An exposed β-strand poses a double chemical problem: a binder must satisfy its backbone hydrogen bonds while accommodating the charged and hydrophobic side chains beside them. The target here, the DNA-binding transcriptional regulator AraC from Mitsuokella, offers two such strands. All structures and binding changes below are computed predictions, not experimental observations.

Target sequence: MDKIKFTEMPTEHEARLYLTTIGEEEMLPGGSCGPKVRPYYVLHYVTKGCGKFLVNGMTYHLQAGQGFFIAPDYETRYETDGDEPWRYIWVGAAGEEMKHLMHDIGLNQANPIFSCHQGERLIRCLHDMLEHRQLTLTDHYYRMSTLYRFIAILSEERQDHRSIESGNSYAADAMTYVRHHLHEHMSTADIAVTMGLNRSYLSSLFRSKTGMTLQKYIQTCRMTRAKYLLESTHLSVASIAESCGYEKGESLSRIFRRMYGIGPADYRKLFLASQQEKRRAAKNKK

Starting minibinder: MRKRRMVLYVPARDLPEAIRQYRPRSAVARGLRAALDHHRRKYGDRLTASVFAIEVEVDDGDSD

Modelled complex:
Amino acid sequence: MDKIKFTEMPTEHEARLYLTTIGEEEMLPGGSCGPKVRPYYVLHYVTKGCGKFLVNGMTYHLQAGQGFFIAPDYETRYETDGDEPWRYIWVGAAGEEMKHLMHDIGLNQANPIFSCHQGERLIRCLHDMLEHRQLTLTDHYYRMSTLYRFIAILSEERQDHRSIESGNSYAADAMTYVRHHLHEHMSTADIAVTMGLNRSYLSSLFRSKTGMTLQKYIQTCRMTRAKYLLESTHLSVASIAESCGYEKGESLSRIFRRMYGIGPADYRKLFLASQQEKRRAAKNKK
Amino acid sequence: MRKRRMVLYVPARDLPEAIRQYRPRSAVARGLRAALDHHRRKYGDRLTASVFAIEVEVDDGDSD
């Protein structure tokens, strides 16, 4: 039986760090979440069973004692893996401080998986947050203090300092650069020059760490942005192509069709029709 | 089937977008829509700086 309620509070708090979601779930075999894009960070920790986490064209296999990191604006999916129920907890937060906290514990797009052998402590943190879930000043501070405890526990179990100095940093920096410059003409050579790296070294490193070429990554990011703009704006395909760093709309259309199996104009048409049908069905059930 | 206990903290201005992130019949979407309807009845079209906490508990349900 579902239990749903809501409360409202004026937000007078500064926005440097704030929780967006907390929870726990047991998912039976065959279950999944996503694909979904979130405007906030989420840390998941697996407490029992096995699951798969899909991001950036990669699949990560997870078991109890491991967790995964979801970053803003990346499309992600996760699902059960195997014949047993999958149990996990999660803590989601946003704000500039959350970005810094993720950096501090070494989580980024090239390194989204972590381990923690102190699962009971993490579970207690989540349960404390749920016990203080109300939109009151007192509960807000209890949840925030517990979020920092959650981070502290994860920091205790970092692999070692070698992961901080690894090539993961260069791959993550390249990913960040690509995301912030999608609208510009961009080559792998330009990225290497900007980073002060040899082009061949960057290309090899990026493929080694991510499993795809830097060029493919750029293309993937541009198509994800194009898909979002098709869904959320009235911009023409030509304007979207320019916004995604393509000179001509034909280039965007060809790549979009190759990646998603349908052209961008037809995708938008189907998406909008699907949304209208959902609204009509919802109205008819009143 | 799943068992779930969660809270979602959503600024009022983000309620429409948050609703689109979930299946229309899901418990989360229903909670978000109720919050949006409440806010609109109270403030009309004016979107305030309010934050909503949407609490959802699903126990053996297939209502998502």

The binder's first strand pairs with target residues 20–26 and its second with target residues 3–9, while its second helix covers target Ile4 and Phe6. This design begins as the current lead.

Round 1 tests G31F + Y43H in the second helix, where Gly31 grazes target Ile4 and Phe6, and Tyr43 grazes target Glu8. The pair is computed to be neutral and is dropped. Phe31 rests against target Asp2 and Ile4, but neighboring binder residues lose their packing, so gains and losses may cancel.

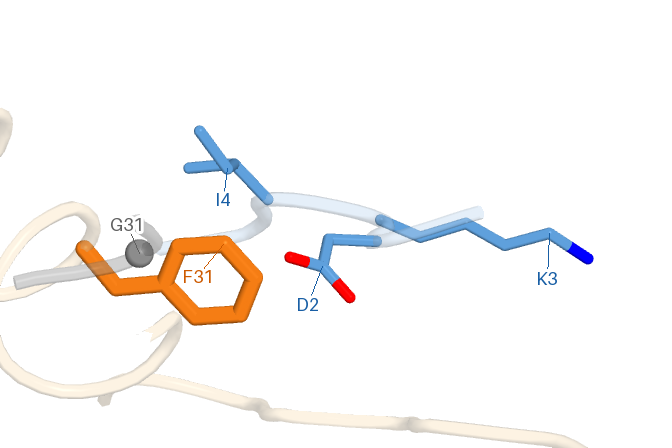
G31F beside target Asp2 and Ile4, with the old residue gray, the new one orange and the target's residues blue. Dashes in these pictures mark polar contacts in a single prediction; the text goes by what most predictions agree on, which may be fewer bonds.

Round 2, M6L + H38E, replaces first-strand Met6, against target Trp90, and helical His38, against target Phe6. Predicted binding is essentially unchanged, and the current lead stays. Both replacements keep these aromatic contacts, which may explain the tolerance.

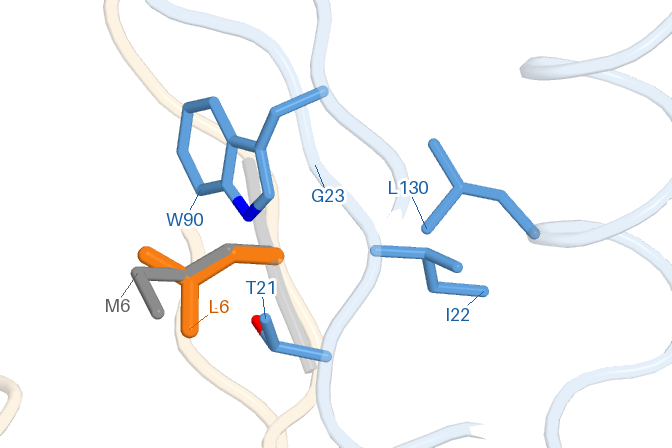
M6L near target Ile22, Trp90 and Leu130.

In round 3, V7L + Y22F alters first-strand Val7, touching target Ile22 and Arg133, and loop residue Tyr22, brushing target Lys36 and Tyr40. The result is computed to be unfavorable. Leu7 additionally reaches target Leu130, but binder Tyr9 loses packing against target Ile22 and Arg143, perhaps disturbed by the larger neighbor.

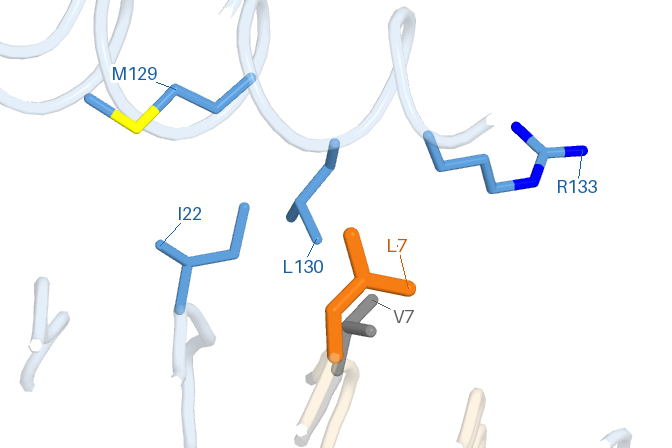
V7L among target Ile22, Leu130 and Arg133.

Round 4 combines Y43H + E55I. Binder Tyr43 skims target Glu8, while second-strand Glu55 forms salt bridges with target Lys5 and Arg133 and a hydrogen bond with target Gln134. This combination is computed to be unfavorable. His43 gains a hydrogen bond to target Glu8 and Ile55 meets target Leu135, but these probably cannot repay the lost carboxylate interactions.

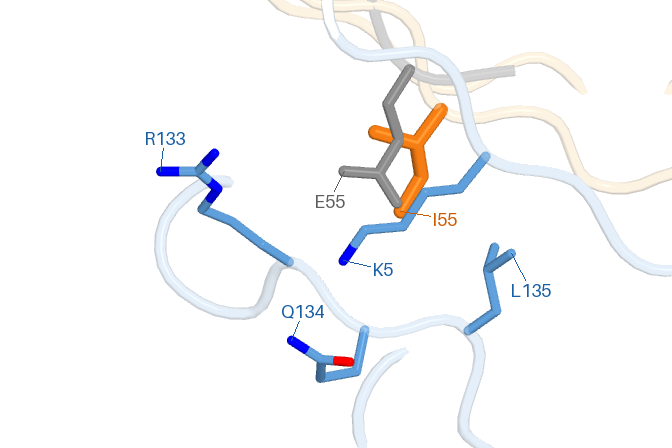
E55I with target Lys5, Arg133, Gln134 and Leu135.

Round 5 brings K3D + F52R. Binder Lys3 pairs through its backbone with target Glu26, and second-strand Phe52 lies on target Phe6 and Glu8. The computed effect is unfavorable. Asp3 loses the pairing and approaches target Glu24, while Arg52 forms a salt bridge with target Glu8 but leaves the Phe6 ring. Charge repulsion and lost packing could both contribute.

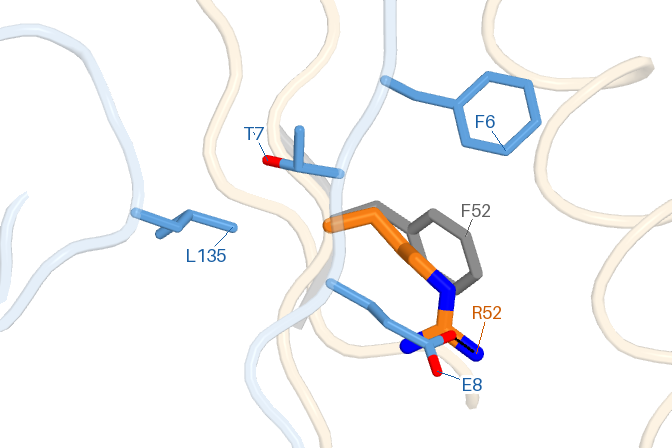
F52R beside target Phe6 and Glu8.

Round 6, F52M + V58K, changes the same phenylalanine and second-strand Val58, at the fringe of target Asp2. The edits are computed to be neutral and are not kept. Lys58 contacts that aspartate, and Met52 still covers target Phe6 and Glu8, suggesting that a flexible hydrophobic chain can replace the ring.

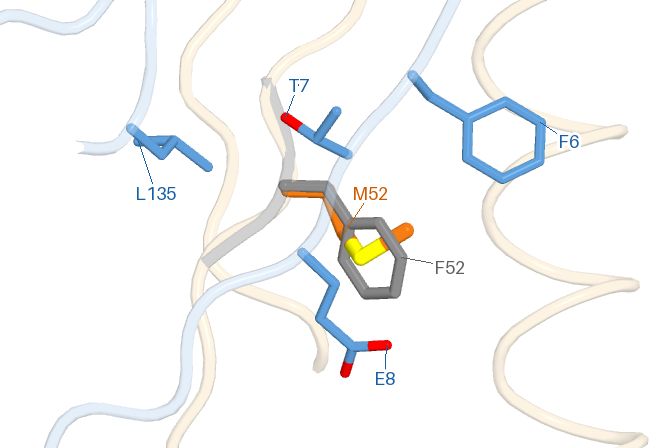
F52M beside target Phe6 and Glu8.

Round 7 tests R4L + S63Q. First-strand Arg4 lies against target Trp90 and forms a salt bridge with target Glu25; Ser63, in the binder's tail, hydrogen-bonds to target Asp2. Computed to be favorable, this variant replaces the starting design as the current lead. Leu4 keeps the packing without the salt bridge, Gln63 has no lasting contact, and binder His38, Lys42 and Tyr43 gain polar contacts with target Glu8. Leucine may suit the tryptophan surface, although neither edit is tested alone.

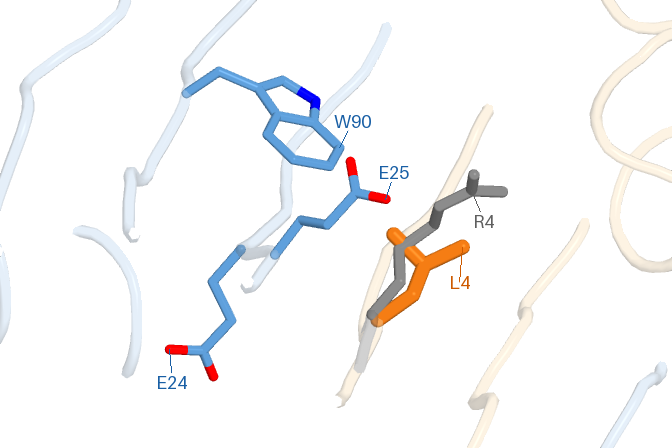
R4L with target Glu24, Glu25 and Trp90.

Round 8, L4E + A35F, replaces that leucine, against target Glu25 and Trp90, and helical Ala35, against target Phe6. The change is computed to be strongly unfavorable. No reliable binding arrangement emerges, so contacts cannot explain it. Repulsion from target Glu25 and crowding at target Phe6 are both plausible.

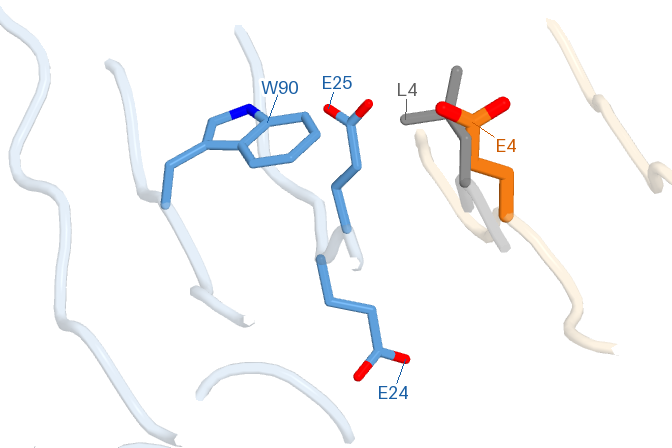
L4E with target Glu24, Glu25 and Trp90.

In round 9, R25Y + F52M edits loop residue Arg25, now salt-bridged to target Glu25, and Phe52, over target Phe6 and Glu8. The computed outcome is neutral, leaving the current lead in place. Met52 again preserves the packing, while Tyr25 makes no persistent contact, so that salt bridge appears dispensable.

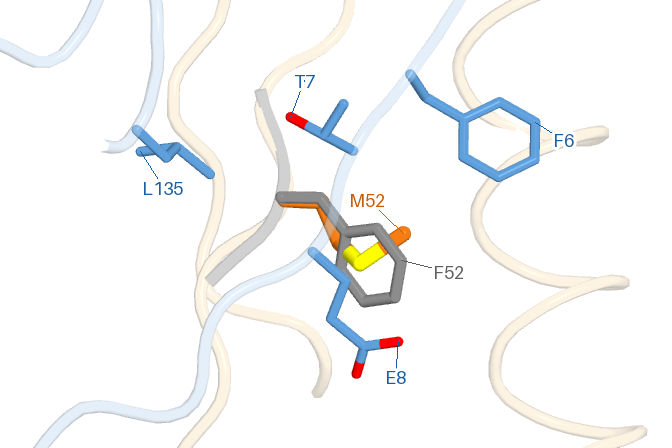
F52M near target Phe6, Thr7 and Glu8.

Round 10 introduces Y9M + A49L. First-strand Tyr9 touches target Thr20, Leu135 and Arg143, and hydrogen-bonds to that arginine and the target's Arg133 backbone. Binder loop residue Ala49 only brushes target residues 9–11. The pair is computed to be unfavorable. Leu49 remains peripheral, and Met9 keeps the strand pairing but loses both other hydrogen bonds, making the missing hydroxyl a likely cost.

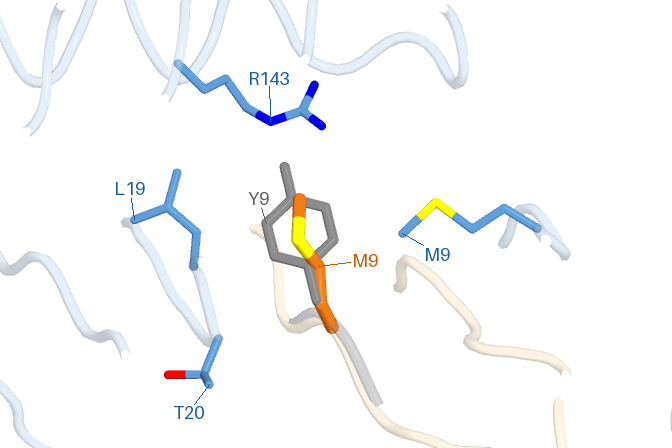
Y9M near target Leu19, Thr20 and Arg143, with the old binder overlaid on the new pose.

Round 11, F52G + A53V, changes second-strand neighbors: Phe52 covers target Phe6 and Glu8, and Ala53 touches target Leu135. Their replacement is computed to be unfavorable. Val53 retains alanine's contacts, whereas Gly52 scarcely reaches the target. Glycine probably leaves a gap and may also loosen the strand.

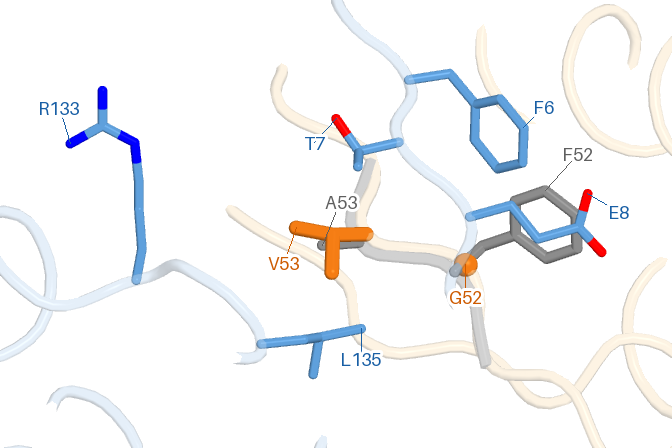
F52G + A53V with target Phe6, Glu8 and Leu135.

Round 12 applies R5Q + S50V, one edit in each strand. Binder Arg5 forms a salt bridge with target Glu24 and touches target Leu130; Ser50 hydrogen-bonds to target Glu8. The effect is computed to be strongly unfavorable, and the modelled complex is too uncertain to interpret. Losing the charge, the hydroxyl or both could be responsible.

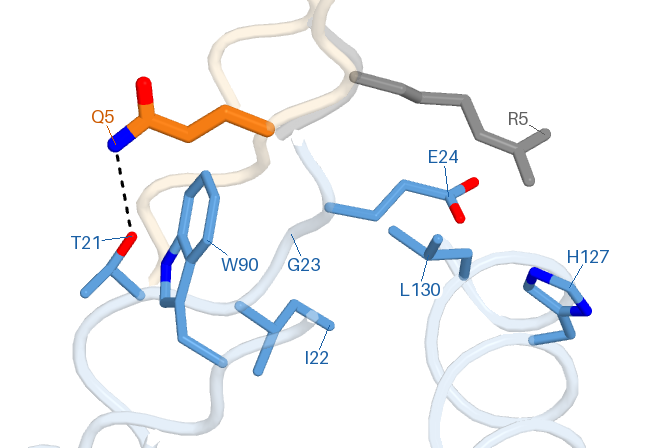
R5Q near target Glu24, Trp90 and Leu130.

In round 13, K3R + A53N alters binder Lys3, paired with target Glu26, and Ala53, against target Leu135. This is computed to be neutral and is set aside. Arg3 adds a salt bridge to target Glu26, and Asn53 a hydrogen bond to the target's Arg133 backbone. The cost of shedding water may offset these gains.

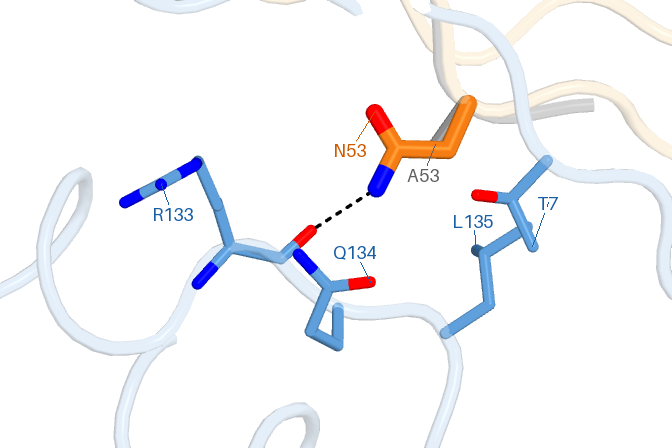
A53N with target Thr7, Arg133 and Leu135.

Round 14 tests H38Y + V58D. Binder His38 touches target Phe6 and hydrogen-bonds to target Glu8, while Val58 now contacts target Asp2. Predicted binding hardly moves, and the current lead stands. Tyr38 trades the hydrogen bond for packing, perhaps an even exchange, and Asp58 disengages.

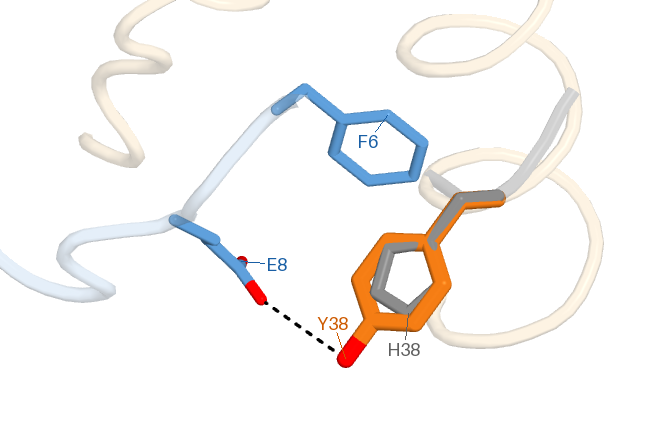
H38Y beside target Phe6 and Glu8, with the old binder overlaid on the new pose.

Round 15, Q21L + V51L, replaces first-helix Gln21, against target Lys36, and second-strand Val51, against target Thr11. The variant is computed to be favorable and becomes the current lead. Leu21 hydrogen-bonds through its backbone to target Lys36, Leu51 reaches target Leu135, and binder Tyr9 regains contact with target Ile22. Fuller hydrophobic packing is a plausible reason, though the edits' contributions cannot be separated.

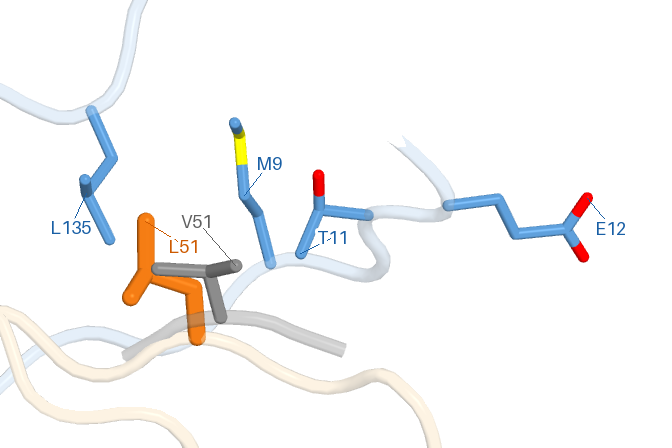
V51L among target Met9, Thr11 and Leu135.

Round 16 applies F52Y + D59T to the second strand, where Phe52 covers target Phe6 and Glu8 and Asp59 grazes target Met1. Computed to be neutral, the edits are not retained. Tyr52 preserves the packing, and Thr59 hydrogen-bonds to the target's Met1 backbone, a chain end perhaps too mobile to offer much.

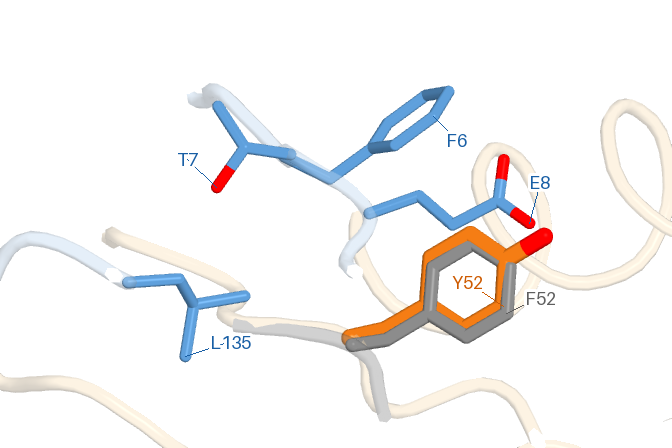
F52Y beside target Phe6 and Glu8.

The best design overall comes from round 15 and carries R4L + Q21L + V51L + S63Q. It is predicted to bind better than the start, with a confidently modelled interface.

Final sequence: MRKLRMVLYVPARDLPEAIRLYRPRSAVARGLRAALDHHRRKYGDRLTASLFAIEVEVDDGDQD

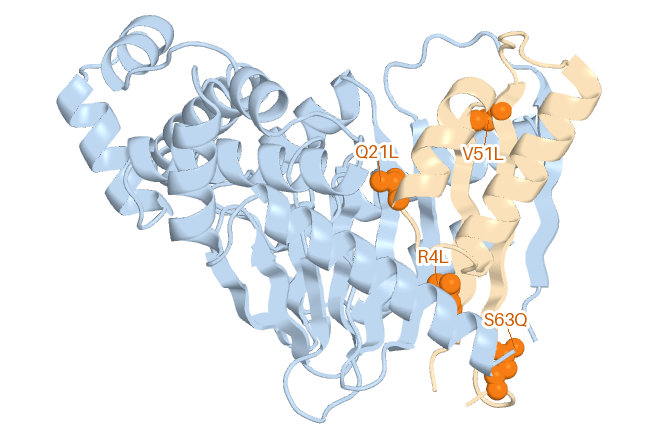
The final complex, with the target pale blue, the binder pale orange and side chains that differ from the start as orange spheres.

Against this target, the predictions favor backbone pairing along both binder strands, supported by matched polar groups: Arg5 facing target Glu24, Tyr9 reaching target Arg133 and Arg143, Ser50 beside target Glu8, and Glu55 near target Lys5 and Arg133. They also favor leucine at binder positions 4 and 51, against target Trp90 and Leu135 respectively, and a large, mostly nonpolar side chain at position 52 over target Phe6, where phenylalanine, methionine and tyrosine all serve.

Because the edits come in pairs, each assignment remains an inference. Within that limit, the predictions argue against acidic residues at binder positions 3 and 4, extra bulk at 7 and 35, glycine or arginine at 52, and removal of the matched polar groups.